Side-chain replacements in a nanobody designed against PrtN

The site on the pyocin activator protein PrtN of Pseudomonadota poses a mixed chemical problem. Its helices and loops place nonpolar side chains beside charged ones, so a binder must cover the former without stripping water from the latter for no return. Structures and binding outcomes alike came from computation, and nothing was measured.

Target sequence: MQNSISVNAEMIEKILFDRHGPLITDDDLRIALGYKSTEAFRQALTRKTVPIPIFTFENRRGKYALVKDVAHLLATLRNDALTK

Starting nanobody: EVQLVESGGGLVQPGGSLRLSCAASRFSIIIYIMYWVRQAPGKGLEWVSEITGSNSYTKYPDSVKGRFTISRDNAKNTLYLQMNSLRPEDTAVYYCAAKRINFDDGYPDGDFDYRGQGTLVTVSS

Structure prediction before any mutation:
């Protein structure tokens, strides 16, 4: 299971990296994570239930995540759905 | 089948410490909100601790704040509760539990999706 998640995460990371680079932010981030609306994402950020690290930069607007972390989450969610 | 298995309970004197572990199988704890809850004799379930995100956000009720620390090791798929300065009032069966993250509205689901069988902690002279 660990190897399967890792392999799938690497494949997803490459796809996301090719499109966004190493960082993904705001509405691109919401869509990649699968939150159905801007409000759903805002609530999850406020309640701190987003399951990957979310960060900001000094002198930059927006909420960011690493594409690597998004890819790993997506691979994990896929594996969870398929093994239950 | 999905399992949460607690361990580390036992008898300890007041002021002592215990570390509880909860091993999860057949699901990844990183996509759940993880909890410790406890049930003292003759009482209902009491929330003891919550961990969300990548260990960056933890919550505790006043009754245990400063004494208990929740953590997790995502690589080992294991949740922990470090309990220090234990009191007789902490005597209970301790359960780990999980709620699925909700991507539709950003709120946690109402009921736990999984709860373990529990481990008994007795704090007595």
């Amino acid at each position: 299971m660990q190897n399967s998640i890792s392999v799938n995460a690497e494949m997803i990371e490459k796809i996301l990296f090719d499109r966004h680079g190493p960082l993904i932010t705001d509405d691109d981030l919401r869509i990649a994570l699968g939150y159905k609306s801007t409000e759903a994402f805002r609530q999850a950020l406020t309640r701190k239930t987003v399951p990957i690290p979310i960060f900001t930069f000094e002198n930059r607007r927006g909420k960011y995540a690493l594409v690597k972390d998004v890819a790993h989450l997506l691979a994990t969610l896929r594996n969870d759905a398929l093994t239950k | 089948e999905v399992q949460l298995v607690e361990s580390g309970g036992g008898l300890v004197q007041p002021g002592g410490s215990l570390r509880l572990s909860c091993a999860a199988s057949r699901f990844s704890i990183i996509i759940y909100i993880m909890y410790w809850v406890r049930q003292a004799p003759g009482k209902g379930l009491e929330w003891v601790s919550e961990i969300t995100g990548s260990n960056s956000y933890t919550k505790y009720p006043d009754s245990v704040k400063g004494r208990f620390t929740i953590s997790r090791d995502n690589a080992k798929n294991t949740l922990y509760l470090q309990m220090n300065s234990l009191r007789p009032e902490d005597t209970a069966v301790y359960y780990c539990a999980a709620k699925r993250i909700n991507f539709d509205d950003g709120y946690p689901d109402g009921d736990f999706d999984y709860r373990g069988q529990g481990t008994l902690v007795t704090v007595s002279s």

Numbering ran sequentially along each chain, not by an antibody scheme. Residues belong to the nanobody unless assigned to the target. Each mutant was compared with its parent sequence, the best design at that point.

G53L replaced a CDR2 glycine that grazed target Val50 and Pro51. Computed binding went down, and no reliable complex was obtained. There was probably too little room for leucine so near the target loop.

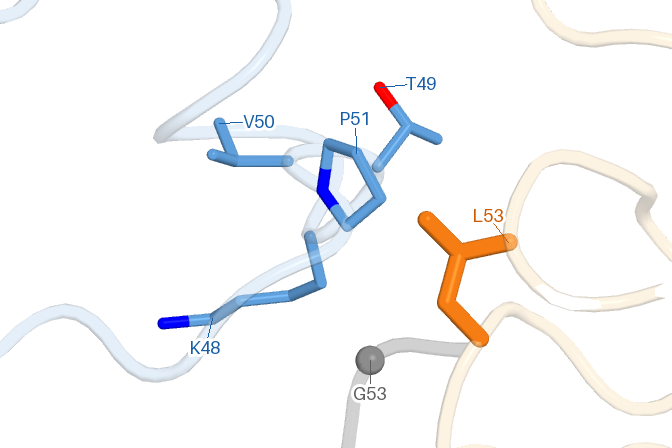
G53L near target Lys48 to Pro51, with the old side chain gray, the new one orange and target residues blue. In every panel, a dashed line is a polar contact in that particular model; a bond that most other predictions lack is treated as absent in the text.

Y57R+I101M+F103M altered Tyr57, which lay against target Lys48, Ile101, which met target Pro51, and Phe103, which touched target Tyr35 and Leu77. The set was predicted to diminish binding. The binding mode became uncertain, perhaps because flexible chains had replaced shaped nonpolar ones, although no single replacement could be blamed.

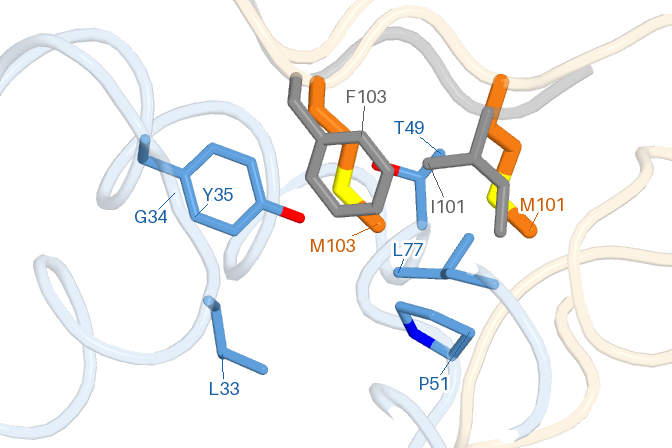
I101M and F103M with target Tyr35, Pro51 and Leu77.

Y32D+Y57D removed tyrosines that respectively hydrogen-bonded to target Lys84 and rested on target Lys48. Computed binding fell, leaving no dependable model of the complex. Negative charge near these lysines apparently could not substitute for the reach and surface of the rings.

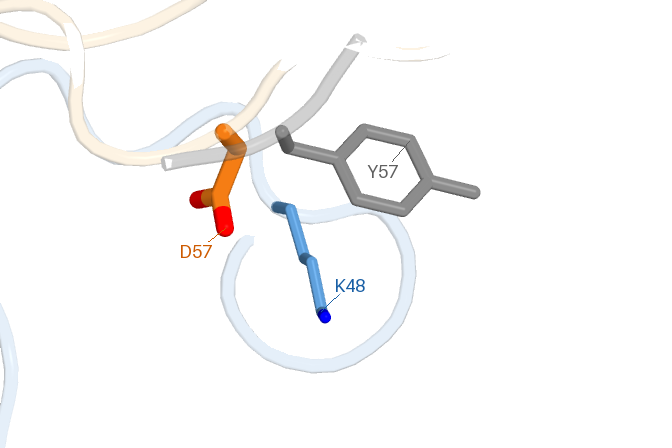
Y57D beside target Lys48.

S54A removed the hydroxyl from a serine touching target Pro53. It was predicted to boost binding and was carried forward. Ala54 contacted both Ile52 and Pro53 of the target, suggesting that a methyl group suited this nonpolar patch, even though Ile31 and Ile33 lost contact with target Thr76 and Thr49.

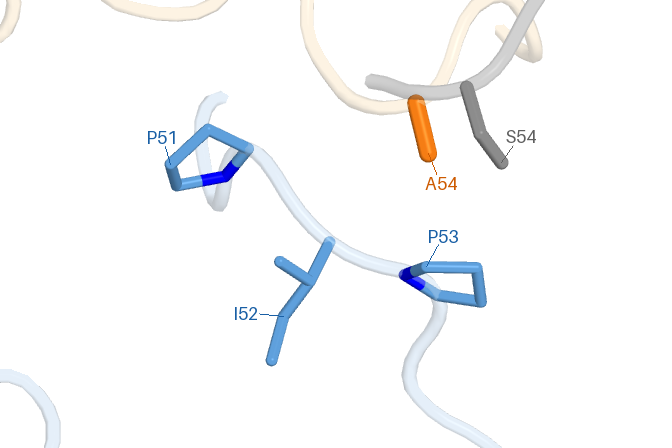
S54A with target Pro51, Ile52 and Pro53.

G53N+D104E changed Gly53, which skimmed target Lys48 to Val50, and Asp104, which lay against target Lys36. Computed binding declined. Asn53 reached target Pro51 and Glu104 kept the lysine contact, but Ala54 left target Pro53, so added bulk may have displaced CDR2.

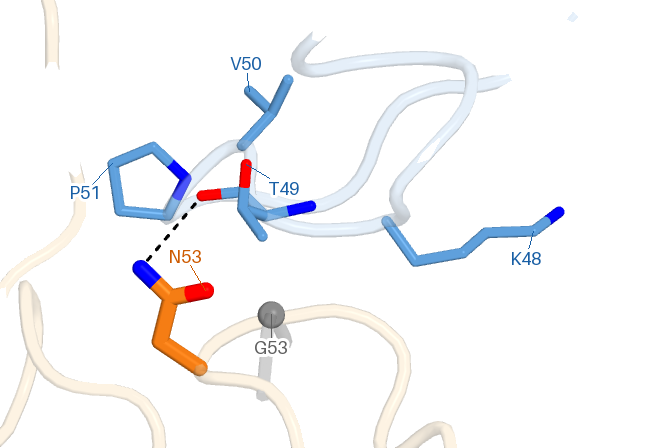
G53N beside target Lys48 to Pro51.

I30M+T52S+Y107E replaced residues in all three binding loops: Ile30 touched target Thr76, Thr52 brushed target Lys48, and Tyr107 lay on target Arg47. Computed binding went up, and this mutant became the parent sequence. Met30 settled against target Pro51, His72 and Leu73, Ser52 hydrogen-bonded to the backbone of target Lys48, and Glu107 found no lasting partner. Methionine's reach and serine's small size plausibly improved the fit, but their effects were not separated.

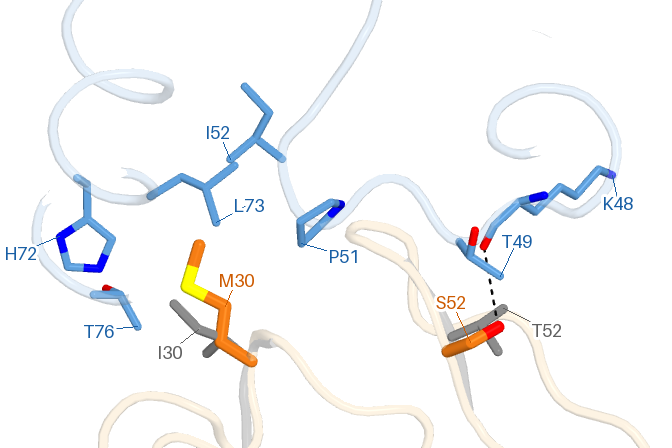
I30M and T52S with target Lys48, Pro51, His72 and Leu73.

S52P+A54G replaced that hydrogen-bonding serine and Ala54, which by now also paired its backbone with that of target Val50. The pair was predicted to diminish binding. Pro52 touched target Lys48 and Thr49 but had no hydroxyl to offer, while Gly54 made no stable contact. Phe103 also lost its backbone bond to target Lys36, suggesting a disturbance beyond CDR2.

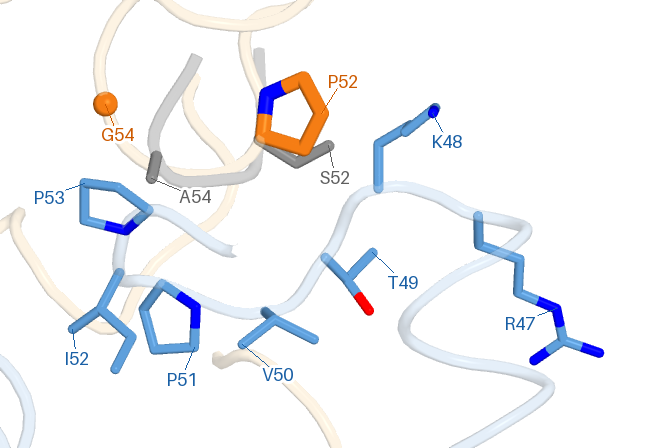
S52P and A54G along target Arg47 to Pro53.

E107I+F112P changed two CDR3 residues without persistent target contacts. Computed binding rose, and both replacements were retained. Ile107 lay against target Gln43 and Arg47, whereas Pro112 remained unengaged. Elsewhere, Ser28 gained a backbone hydrogen bond to target Asp80, and Asp104 a salt bridge to target Lys36. Either the new packing or a stiffer loop could have been responsible.

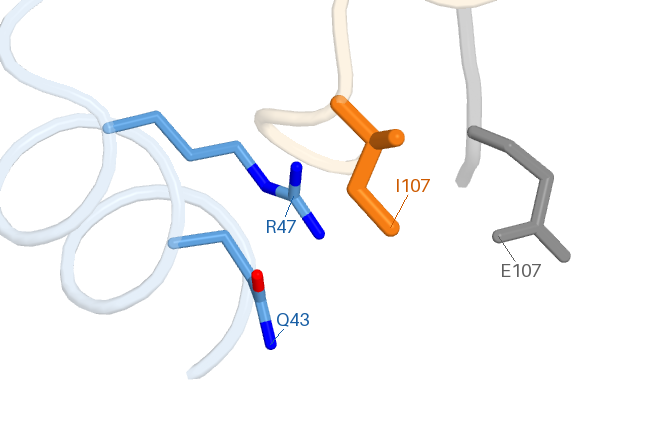
E107I near target Gln43 and Arg47, with the old binder laid onto the new pose.

N102R+I107E replaced Asn102, in marginal contact with target Tyr35, and the isoleucine lying on target Gln43 and Arg47. Computed binding was essentially unchanged, so the parent sequence stayed. Arg102 remained peripheral, while Glu107 and Arg100 formed salt bridges with target Arg47 and Asp80, respectively. Loss of the recent Ser28 and Asp104 interactions may have offset these gains.

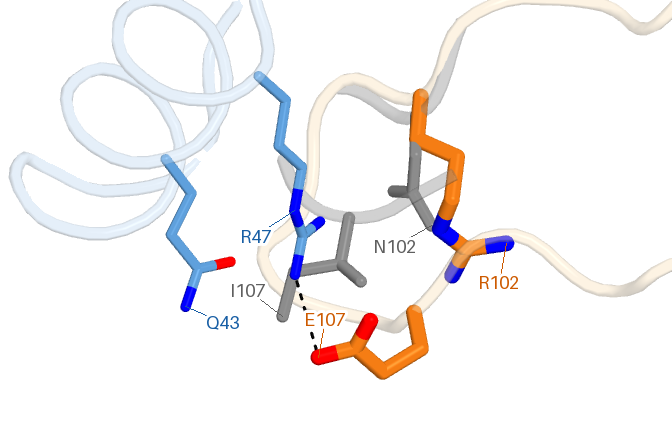
N102R and I107E with target Gln43 and Arg47.

P108Y exchanged a proline that lightly touched target Arg47 and Thr49. Computed binding went down. Tyr108 only grazed the arginine, and the Ser28 and Asp104 interactions again gave way as Arg100 paired with target Asp80. In this setting, the ring seemingly added too little contact to repay the rearrangement.

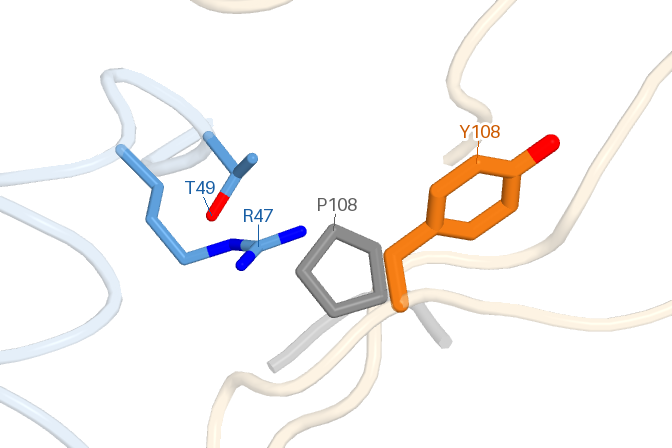
P108Y beside target Arg47 and Thr49.

N102R+P108Y combined two earlier replacements, at residues that had only brushed target Tyr35, Arg47 and Thr49. Together they were predicted to boost binding, and both entered the parent sequence. Tyr108 now rested on target Arg47, Asp105 met target Ala40, and Arg100 bridged to target Asp80. Comparison with P108Y alone showed that Arg102 helped in this background. Its faint contact with target Tyr35 did not explain why, and an indirect effect on CDR3 shape seemed likely.

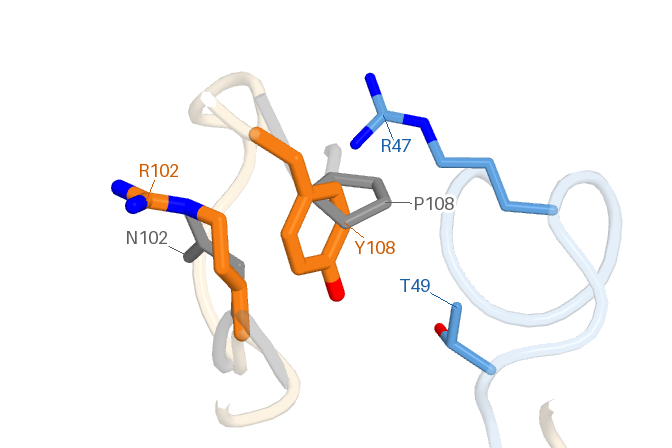
N102R and P108Y with target Arg47 and Thr49.

S52Q+G53D enlarged two residues that both now hydrogen-bonded to the backbone of target Lys48. Computed binding dropped. Asp53 pressed against target Lys48 and Thr49 and Gln52 made only glancing contacts. Both bonds disappeared, as did that between Ala54 and target Val50, probably because larger side chains held the backbones apart.

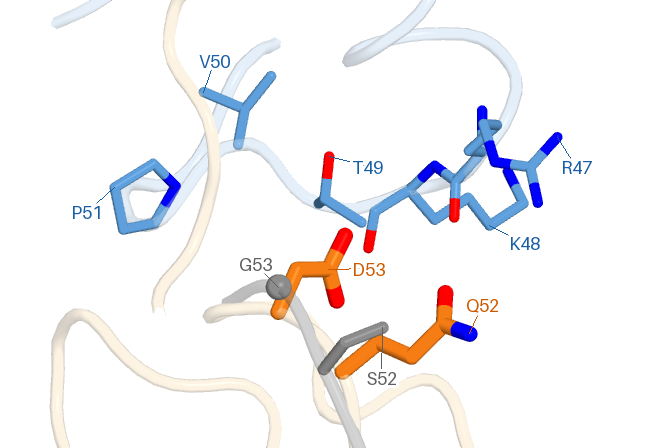
S52Q and G53D along target Arg47 to Pro51.

R100H+F103Y+D104R altered Arg100, salt-bridged to target Asp80 though close to target Lys84; Phe103, seated on target Gly34, Tyr35 and Leu77; and Asp104, loosely touching target Lys36 and Ala40. Computed binding fell sharply, and the nanobody could not be placed with confidence. A lost salt bridge, a hydroxyl in nonpolar surroundings and repulsion from target Lys36 were all possible causes.

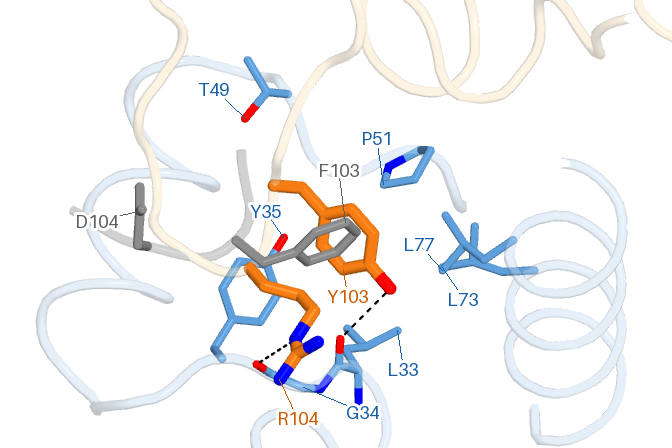
F103Y and D104R with target Gly34, Tyr35 and Leu77.

Y57E+I101L replaced the tyrosine on target Lys48 and the isoleucine on target Pro51. It was predicted to diminish binding. Both contacts survived, and Leu101 also reached target Thr49, but Ile33 lost that threonine and Ser52 and Gly53 lost their bonds to target Lys48. The altered shapes may have shifted CDR2 out of alignment.

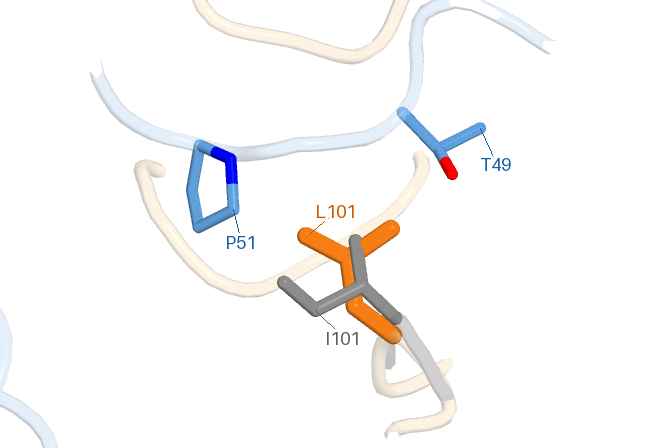
I101L with target Thr49 and Pro51.

I107E alone replaced an isoleucine that by then only skimmed target Arg47. Computed binding held about level, and the parent sequence was kept. Glu107 formed a salt bridge with the arginine, whose benefit was perhaps cancelled by the cost of removing water from both charges.

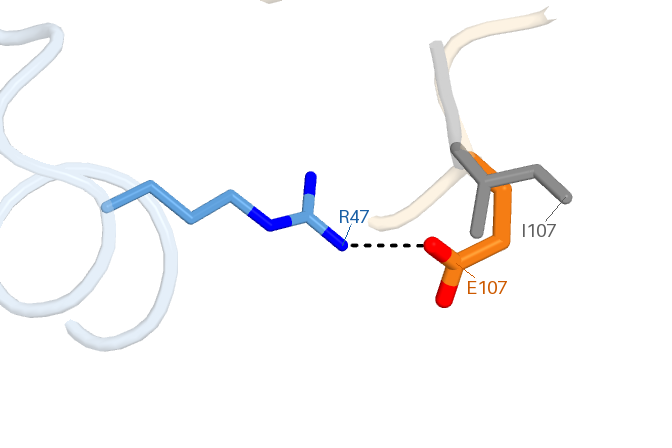
I107E beside target Arg47.

N55P+Y108D changed Asn55, which had no regular partner, and Tyr108, which lay on target Arg47. The pair was predicted to diminish binding greatly. Neither new residue engaged the target steadily, and the bonds from Ser52 and Gly53 to target Lys48 vanished. Proline may have distorted CDR2 while aspartate gave up the ring's packing.

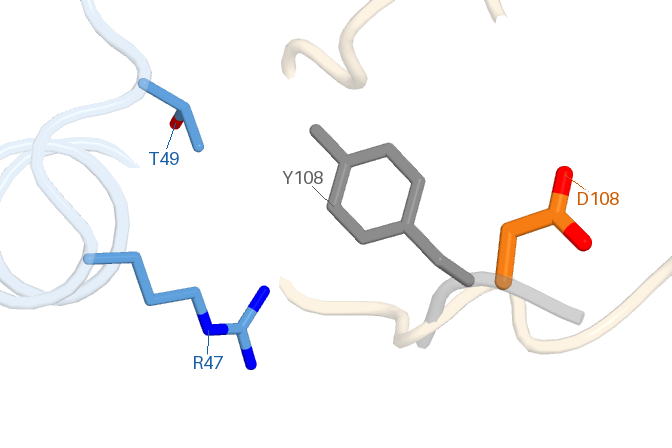
Y108D near target Arg47 and Thr49.

S28Y+F103L replaced Ser28, in slight contact with target Ile5 and Thr76, and the phenylalanine on target Gly34, Tyr35 and Leu77. Computed binding went down. Tyr28 spread over target Met1, Ile5, Thr76, Asn79 and Asp80, but Leu103 no longer reached target Leu77. That loss may have outweighed the added surface, although neither replacement was tested alone.

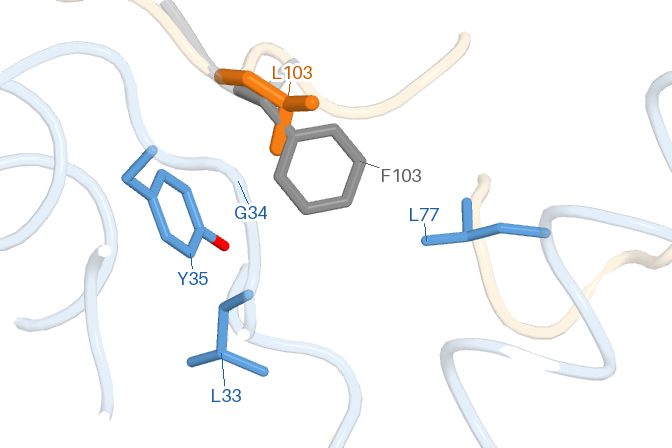
F103L with target Leu33, Gly34, Tyr35 and Leu77.

The best design overall was the one obtained with N102R+P108Y, which carried I30M+T52S+S54A+N102R+Y107I+P108Y+F112P relative to the start. Its predicted binding was far better than that of the starting nanobody, and its interface was modelled with confidence.

Final sequence: EVQLVESGGGLVQPGGSLRLSCAASRFSIMIYIMYWVRQAPGKGLEWVSEISGANSYTKYPDSVKGRFTISRDNAKNTLYLQMNSLRPEDTAVYYCAAKRIRFDDGIYDGDPDYRGQGTLVTVSS

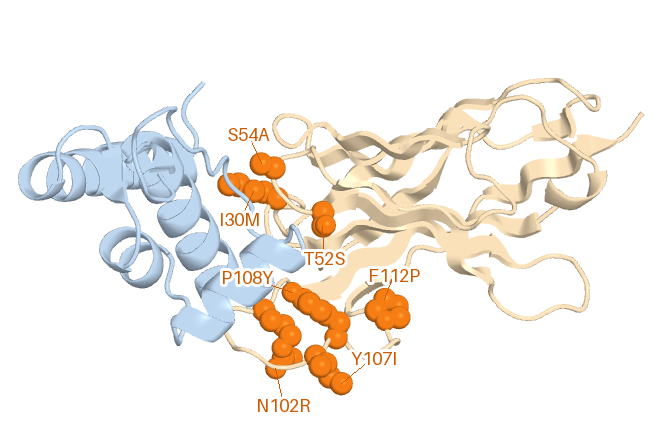
The whole final complex, with the target pale blue, the binder pale orange and side chains that differ from the start as orange spheres.

Overall, the predictions favored a compact CDR2 lying close against the target loop from Lys48 to Pro53. This called for a small hydrogen-bonding residue at nanobody position 52, glycine at 53 and a small nonpolar side chain at 54. Around that segment they favored nonpolar packing, with Met30 reaching target Pro51, His72 and Leu73, Ile101 on target Pro51, and the Phe103 ring spanning target Tyr35 and Leu77. Tyr57 and Tyr108 covered target Lys48 and Arg47, while Arg100 paired with target Asp80, and Tyr32 and Tyr114 hydrogen-bonded to target Lys84. Tyr108 was favored only together with Arg102, and many of the other preferences rested on combined replacements.

The predictions disfavored bulk at nanobody positions 52 and 53, along with mutants that put proline in CDR2 or replaced Phe103. They also gave no support to matching the target's basic residues with acids: mutants with an acid at nanobody position 32, 57 or 108 fared worse, and a salt bridge from position 107 brought no net gain.